# Side-chain swaps in a minibinder against a YceI-like protein

The target was the lipid/polyisoprenoid-binding YceI-like domain-containing protein from Brumimicrobium.

Target sequence: MKKLIYGVFAFAAMGLTACGANDQEEVTNETKTEDTKEEVVAETYNLNSEESVLNWEGSWTGGKNDGKTHYGIVSISEGSVTKEGDNYKGSFTVDMNTIEVQDIDEASGKPKLEKHLNSEDFFNTSEYGTVNVTLNEIVDNKASITIDYHGVEMNETFPVEVNTSGDNMSISGEFGVDFEKANMSGMQVNPEKPEDGKVSSMINFELEAELSK

Starting binder sequence: SDSDEDFEELMRKLLEMMERGASIEELEEFVKRFLRSKGGHHLTFKQYRKLNRLLRRYKRWIRRQ

Co-folded model of the target and the binder:
């Protein structure tokens, strides 16, 4: 509540959807004049895919490969966030066909790793080309999302930083998603090489979403 | 550590290039050459994200000028 001026402004905006414009004027957000009510306006910000990034990091657990990692990106092809006072809701589409490895180059096996990630052992992106994500709310600087991975629902709550400036909004945060329920064969111990460990079902993500009206 | 020092040098040089108005393409090429000169040094996930955040912010700043 250190933004008390904005907190007072947001508290006035926490008064529901606008009842009508006849109560408005402008001025004294800290001291409300009688009969003046601050209108709550829904504002929709659209994702700029090219300015946004979703970083991922996968890892091995157990065995001789324990702690080995790879990282990369995947694109959010479209999305929006509607802000009404302090209430945030949104939806996003992740284009799974854009998975790209960033920590190794072509000579070091980038195409092979990307082929593996796209295969039926992992994300099977030829069949499951998109993933839908719902932003349910942002409360106390924590975003709540629902990831619909082809009928497997995963819910995550994580700290975010939200900044609005003019027509722009940015949302950033880090979260893990546990793909155990997706039952991917590539995330199981290989019985022919149990000493290798396995690819962890936990994938770490970092979101940097850029949005504008 | 030595890896962190090299990364901080990379970041300082990029800022200097940005102050001189370097293009995104020039910055990306410099990153490739810098990392190659360090024996093909692999960035950590944290370093990778920090570098790309800087480059994205500069790209946005150029576009809005």
């Amino acid at each position: 509540m250190k933004k008390l001026i904005y907190g007072v402004f947001a508290f006035a905006a926490m008064g529901l959807t606008a009842c009508g414009a006849n109560d408005q004027e402008e001025v004294t957000n800290e001291t409300k004049t009688e009969d003046t009510k601050e209108e709550v306006v829904a504002e929709t910000y659209n994702l700029n895919s090219e300015e946004s990034v979703l970083n991922w990091e996968g890892s091995w657990t157990g065995g001789k490969n324990d702690g080995k990692t790879h990282y990369g990106i995947v694109s959010i092809s479209e999305g929006s966030v509607t802000k009404e006072g302090d209430n945030y809701k949104g939806s996003f589409t992740v284009d799974m066909n854009t998975i790209e490895v960033q920590d190794i180059d072509e000579a070091s096996g980038k195409p092979k790793l990307e082929k593996h990630l796209n295969s039926e052992d992992f994300f099977n992106t030829s069949e499951y080309g998109t993933v839908n994500v719902t932003l349910n709310e942002i409360v106390d600087n924590k975003a709540s999302i629902t990831i619909d991975y082809h009928g497997v629902e995963m819910n995550e709550t994580f700290p975010v930083e939200v900044n609005t400036s003019g027509d722009n909004m940015s949302i950033s945060g880090e979260f893990g998603v546990d793909f155990e329920k997706a039952n991917m064969s590539g995330m199981q111990v290989n019985p022919e090489k149990p000493e290798d460990g396995k690819v962890s079902s936990m994938i770490n993500f970092e979101l940097e979403a850029e949005l504008s009206k | 550590s030595d890896s962190d020092e090299d990364f901080e040098e990379l970041m300082r040089k990029l800022l200097e290039m940005m102050e001189r108005g370097a293009s995104i393409e020039e910055l990306e090429e410099f990153v490739k050459r810098f990392l190659r000169s360090k024996g093909g040094h692999h960035l950590t996930f944290k370093q990778y994200r920090k570098l790309n955040r800087l480059l994205r912010r500069y790209k946005r700043w150029i576009r809005r000028q």

All structures and outcomes described here were predicted computationally, and none was measured in an experiment.

## H42R and R49Q

The predicted affinity of the H42R/R49Q variant improved on the starting design. In the binder's loop, His42 had contacted only target Asp103. In a shifted pose, the longer, cationic Arg42 formed a salt bridge with Asp103, hydrogen-bonded to target Thr69 and lay against Tyr71. On binder helix 3, Gln49 still touched target Glu206, while binder Lys46 took over the salt bridge to Glu174. Arg42's added contacts may explain the gain, although neither swap was tested alone. This variant became the running best.

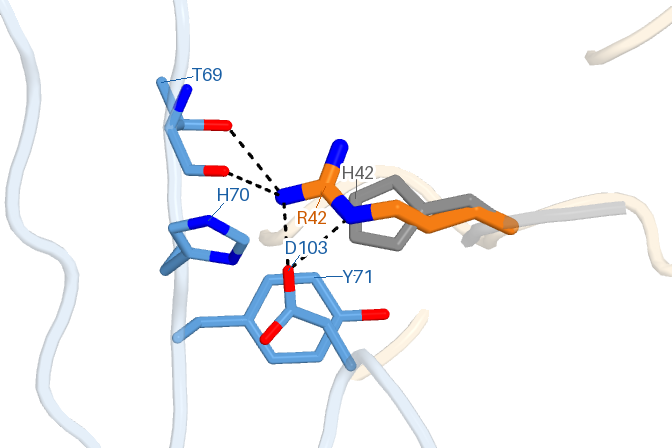
H42R near target Thr69, Tyr71 and Asp103, with the old binder overlaid on the new pose, the old side chain gray, the new one orange and target residues blue. Only one of the repeated predictions is pictured each time, with dashes for its possible hydrogen bonds; a bond that most other predictions lack is treated as absent in the text.

## K46L and R63E

The K46L/R63E variant's affinity was estimated to be lower than that of the running best. Binder Lys46 and Arg63, both on helix 3, had formed salt bridges with target Glu174 and Glu51, respectively, and neither replacement held a stable contact. Removing positive charges from an acidic surface, and adding a negative one, probably accounted for the decline. Both swaps were discarded.

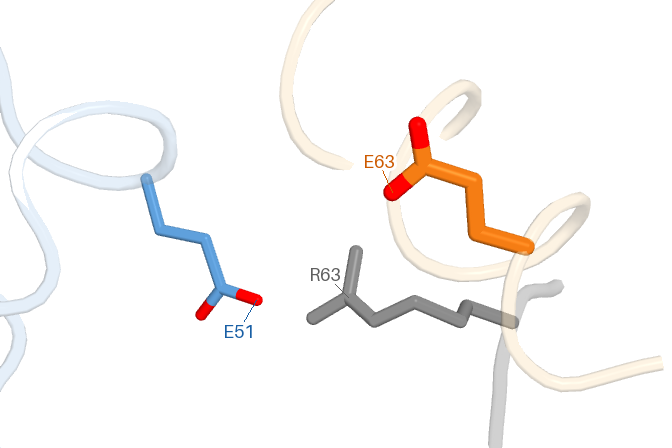
R63E beside target Glu51.

## E19L and L43W

The E19L/L43W variant was expected to bind on par with the running best. On binder helix 1, Leu19 exchanged glutamate's contact with target Ile5 for Val8, Phe9 and Ala12. In the loop, binder Trp43 preserved the hydrogen bond to target Tyr71, which came from its backbone and needed no particular side chain. The pose moved, and binder Met18 and Tyr58 met target Phe11, while Arg42 lost Tyr71. Neither swap was kept.

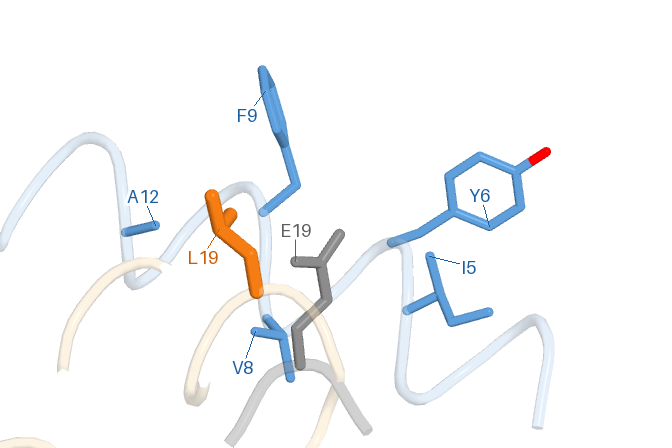
E19L with target Ile5, Val8, Phe9 and Ala12.

## R42I and Y48A

In the model, the R42I/Y48A variant engaged the target far less strongly than the running best did. Binder Ile42, lacking charge and side-chain hydrogen-bond donors, lost all of arginine's contacts. On helix 3, Ala48 still touched target Tyr71 but no longer reached Gln102 as tyrosine had. New contacts from binder Asn52 to target Gln102 and Arg53 to Glu208 evidently did not compensate, and the pair was rejected.

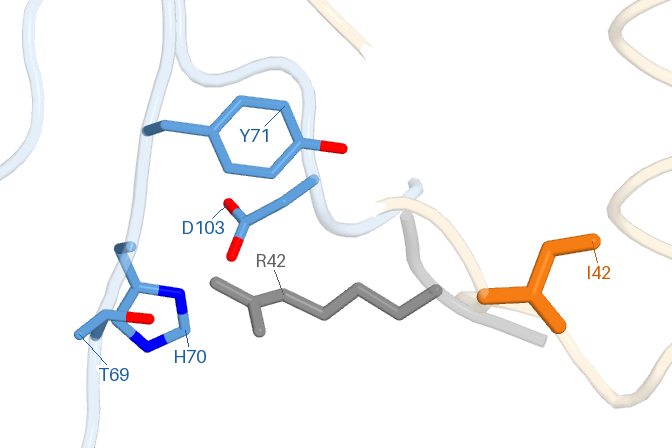
R42I with target Thr69, Tyr71 and Asp103.

## E19M

For E19M, the prediction was no change from the running best. Binder Met19 left target Ile5 for Val8 and Ala12, and further contacts appeared with target Phe11 and Glu208. As with leucine, a nonpolar side chain against this hydrophobic N-terminal stretch brought no evident benefit. Glu19 was retained.

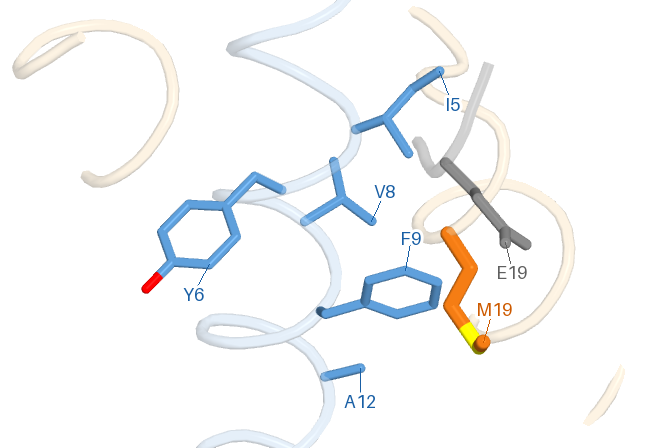
E19M with target Ile5, Val8 and Ala12.

## R42F and R57K

The predicted affinity of R42F/R57K declined from the running best. Binder Phe42 made no lasting contact with the target, whereas Lys57 on helix 3 rested against target Phe11 as arginine had. The loss of Arg42's polar network, which a phenyl ring cannot supply, was therefore the likelier cause. Neither swap was carried forward.

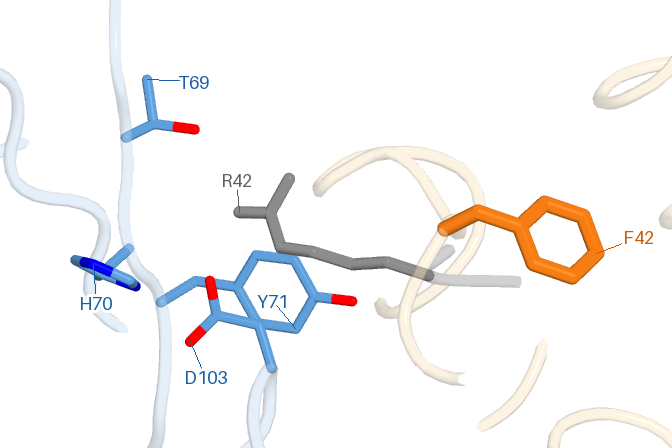
R42F with target Thr69, Tyr71 and Asp103.

## L43V and K46N

The L43V/K46N variant's affinity was estimated to be far below that of the running best. Binder Leu43 had made the backbone hydrogen bond to target Tyr71, and Lys46 the salt bridge to Glu174. The variant could not be placed reliably on the target, so its contacts offered no explanation. Branched valine may have altered the loop, and asparagine lacked lysine's charge and reach. Both were dropped.

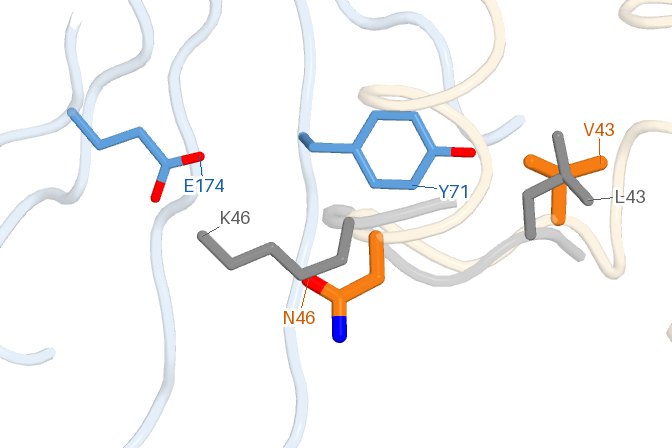
L43V and K46N with target Tyr71 and Glu174.

## K46P and Y48K

The K46P/Y48K variant was expected to bind far more weakly than the running best. Again, no dependable binding arrangement emerged. Proline could have distorted binder helix 3 besides removing the salt bridge to target Glu174, while Lys48 replaced the ring that had lain against target Tyr71 and Gln102. These effects could not be separated, and the running best stood.

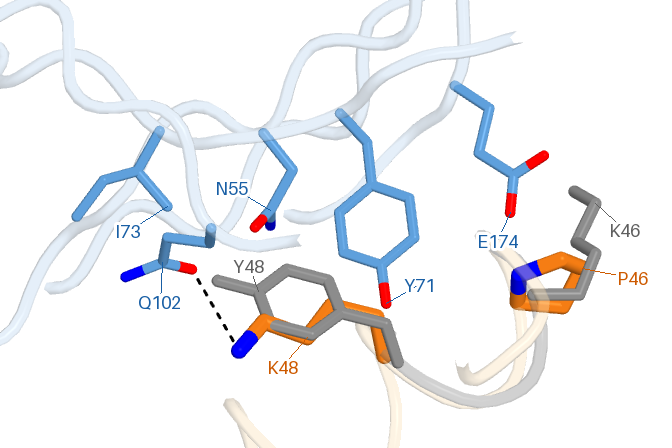
K46P and Y48K with target Tyr71, Gln102 and Glu174.

## F45Y and R64A

As modelled, F45Y/R64A engaged the target about as strongly as the running best did. On binder helix 3, Tyr45 kept phenylalanine's contacts with target Asn55, Glu57 and Tyr71 but lost Trp56. Ala64 gave up only a marginal contact with target Asn168. As the pose adjusted, binder Tyr48 hydrogen-bonded to target Asn55, binder Gln49 and Arg53 replaced Lys46 at Glu174, and Arg42 left Tyr71. Gains and losses apparently balanced, and neither swap was adopted.

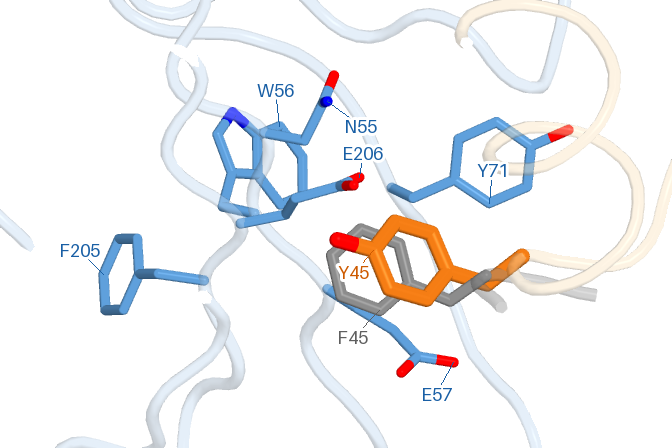
F45Y with target Asn55, Trp56, Glu57 and Tyr71.

## R64M

For R64M, the computed result was no change from the running best. Binder Arg64, at the end of helix 3, had only grazed target Asn168, so little was lost when methionine found no stable partner. The pose shifted and binder Arg53 settled against target Glu208, but the swap was not kept.

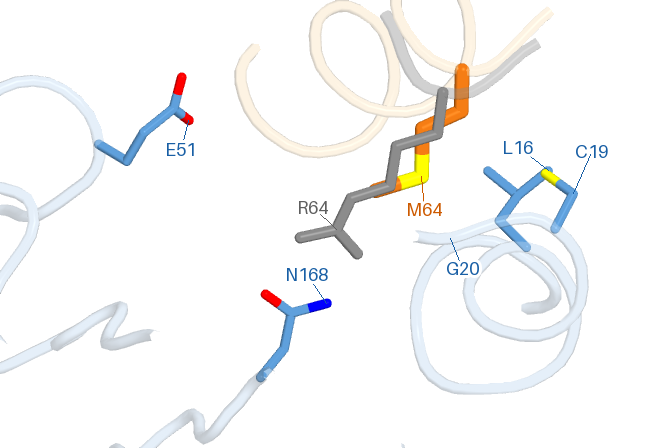
R64M near target Glu51 and Asn168.

## F45L and R60L

The predicted affinity of F45L/R60L fell far below the running best. Binder Leu45 retained target Glu57 and Tyr71 but lost Asn55 and Trp56. Further along helix 3, Leu60 touched target Glu51 and Glu210 but could not reproduce arginine's salt bridge to Glu210. Binder Arg42 also left Tyr71 in the altered pose. The missing ring, the missing charge or both may have been responsible, and the variant was rejected.

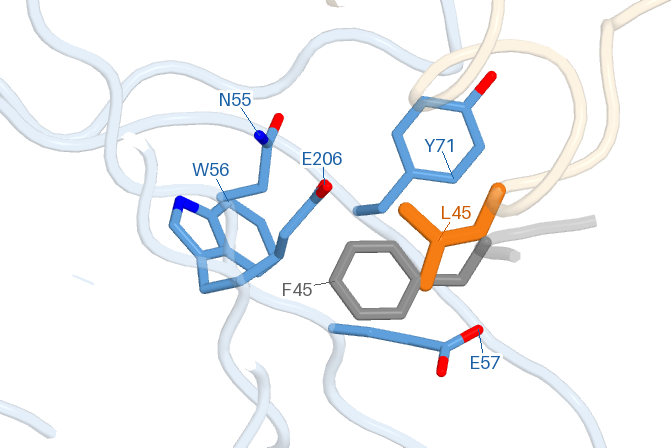
F45L with target Asn55, Trp56, Glu57 and Tyr71.

## R20F

The R20F variant's affinity was estimated to be close to that of the running best. Neither side chain at this position on binder helix 1 contacted the target consistently, which probably explained the tolerance. Binder Leu15 and Tyr58 gained contacts with target Leu16 and Phe11 without apparent benefit. Arg20 was retained.

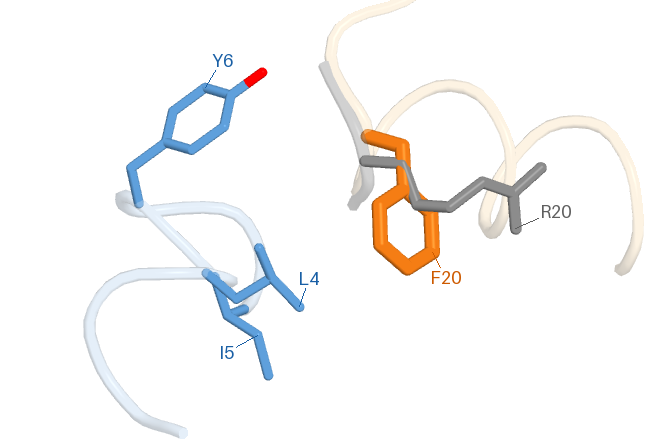
R20F near target Leu4, Ile5 and Tyr6.

## Q49V

The Q49V variant was expected to bind more strongly than the running best. Binder Val49 kept glutamine's contact with target Glu206 and added Asn55. Binder Arg53 also came against target Glu208, and Arg64 formed a salt bridge with Glu51. The compact, nonpolar side chain may have seated helix 3 more snugly on the target's strands. This variant became the running best.

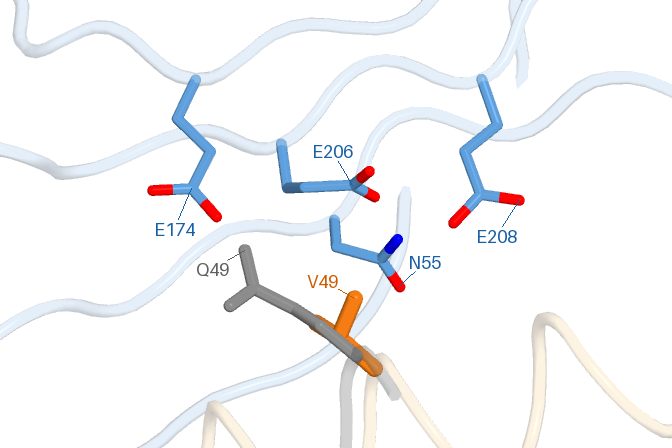
Q49V with target Asn55, Glu174, Glu206 and Glu208.

## L15E and Y48F

In the model, L15E/Y48F engaged the target about as strongly as the running best did. On binder helix 1, Glu15 lost leucine's contacts with target Ile5 and Phe9. Binder Phe48 matched tyrosine's contacts with target Tyr71, Ile73 and Gln102, suggesting that the hydroxyl was dispensable. The pose changed and binder Arg56 leaned against target Glu208. Neither swap was carried forward.

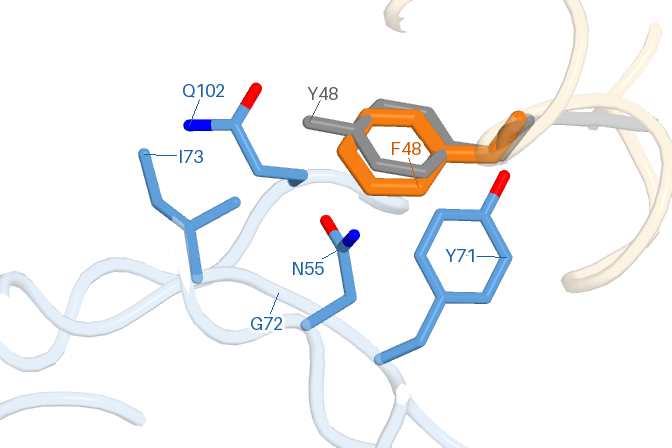
Y48F with target Tyr71, Ile73 and Gln102.

## R64I

For R64I, the prediction was no change from the running best. Binder Ile64 lost the salt bridge to target Glu51, and binder Arg60 also drew away from that residue. The bridge from this exposed helix end presumably contributed little, consistent with the earlier tolerance of alanine and methionine. Arg64 stayed.

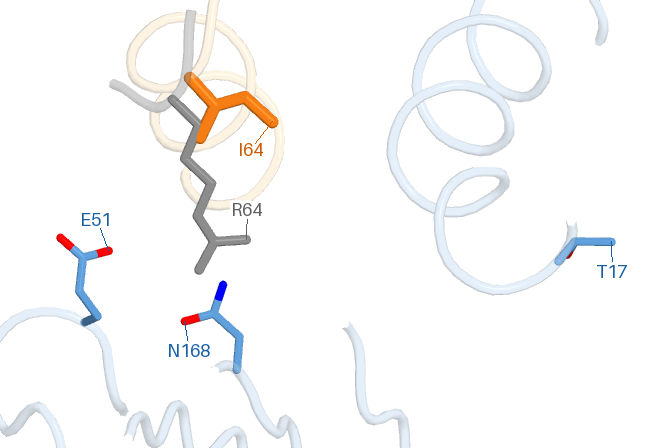
R64I near target Glu51 and Asn168.

## Y48F and R56V

The predicted affinity of Y48F/R56V improved on the running best. In a shifted pose, binder Phe48 added target Asn55 and Gly72 to tyrosine's contacts. On the same helix, Val56 gave up arginine's salt bridge to target Glu208, kept Val53 and gained Glu51. Binder Asn52 now touched target Val53 and hydrogen-bonded to Asn55, and Lys59 bonded to the backbone of target Glu50, although Arg64 lost its bridge to Glu51.

Y48F had brought no gain alongside L15E, so the smaller residue at position 56 may have let the helix sit closer, but R56V was never tested alone. This variant became the running best.

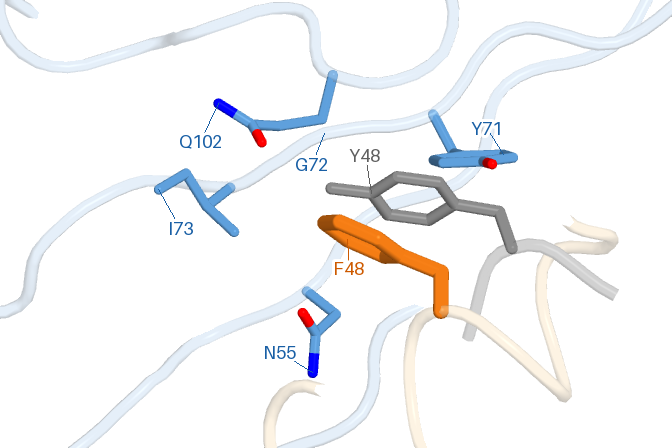
Y48F with target Asn55, Tyr71, Gly72, Ile73 and Gln102.

## R63L

The R63L variant's affinity was estimated to be far lower than that of the running best. Binder Arg63 had formed salt bridges with target Glu51 and Glu210 and a hydrogen bond with Asn168, whereas leucine merely touched Glu51. Binder Asn52 lost target Val53, and Arg60 lost its bond to the Glu208 backbone. A new bridge from binder Arg57 to Glu208 did not offset these losses. The single swap pointed to Arg63 as a polar anchor and was rejected.

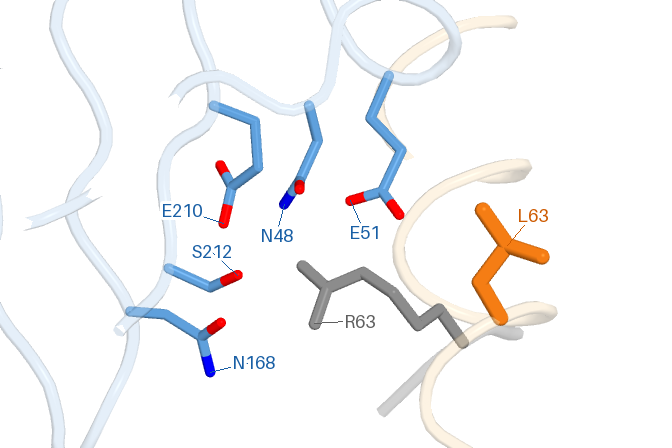
R63L with target Glu51, Asn168 and Glu210.

## V56M and R63K

The V56M/R63K variant was expected to bind more weakly than the running best. Binder Met56 kept target Glu51 but traded Val53 for Ser52 and Glu208. Binder Lys63 formed salt bridges with target Glu50 and Glu51 but lost Glu210 and Asn168. As the pose moved, binder Phe48 left target Gly72, Asn52 left Val53, and Arg60 lost its bond to the Glu51 backbone. Methionine's length or lysine's more limited hydrogen bonding could have been responsible. Neither swap was kept.

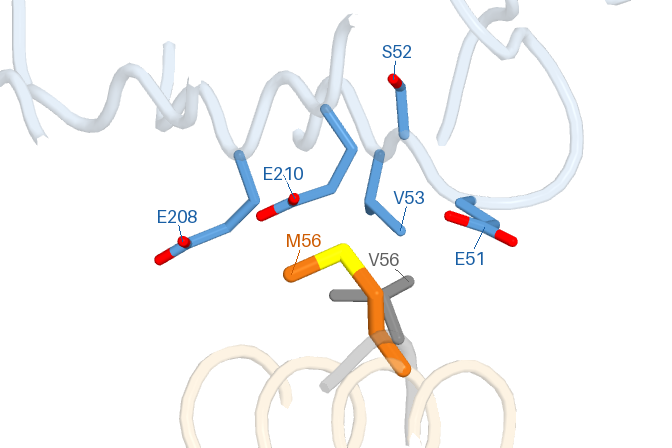
V56M with target Glu51, Ser52, Val53 and Glu208.

## Final design and target preferences

The best design overall carried H42R, Y48F, R49V and R56V. It had a confidently modelled interface and was predicted to bind far more strongly than the starting design.

Final binder sequence: SDSDEDFEELMRKLLEMMERGASIEELEEFVKRFLRSKGGHRLTFKQFVKLNRLLVRYKRWIRRQ

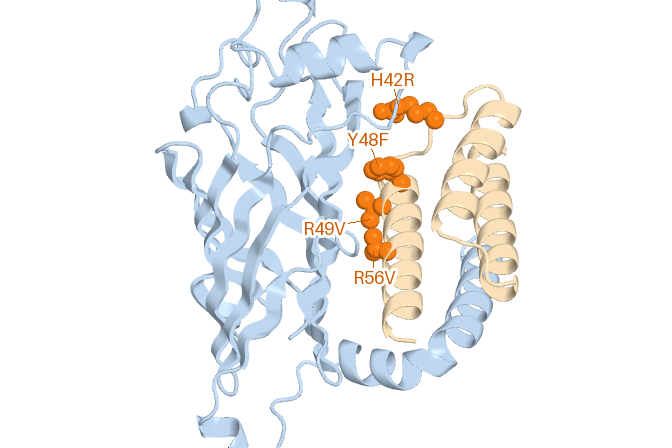
The final complex, with the target pale blue, the binder pale orange and the side chains that differ from the start shown as orange spheres.

The predictions favored an interface carried by binder helix 3 and the preceding loop. In the loop, they favored Arg42 against target Thr69 and Asp103, with the backbone of residue 43 bonded to Tyr71. Along the helix, they favored aromatic rings at 45 and 48 around target Asn55 and Tyr71, and compact valines at 49, facing Asn55 and Glu206, and 56, facing Glu51 and Val53. Binder Arg53, Arg60 and above all Arg63 complemented the acidic patch of target Glu51, Glu206, Glu208 and Glu210, although position 53 was never varied.

The predictions argued against replacing Arg63 with leucine. From paired swaps, they also cautioned against nonpolar residues at 42 or 60, glutamate at 63, losing either aromatic ring, and replacing Lys46, especially with proline. Swaps on binder helix 1 and at position 64 offered no predicted gain.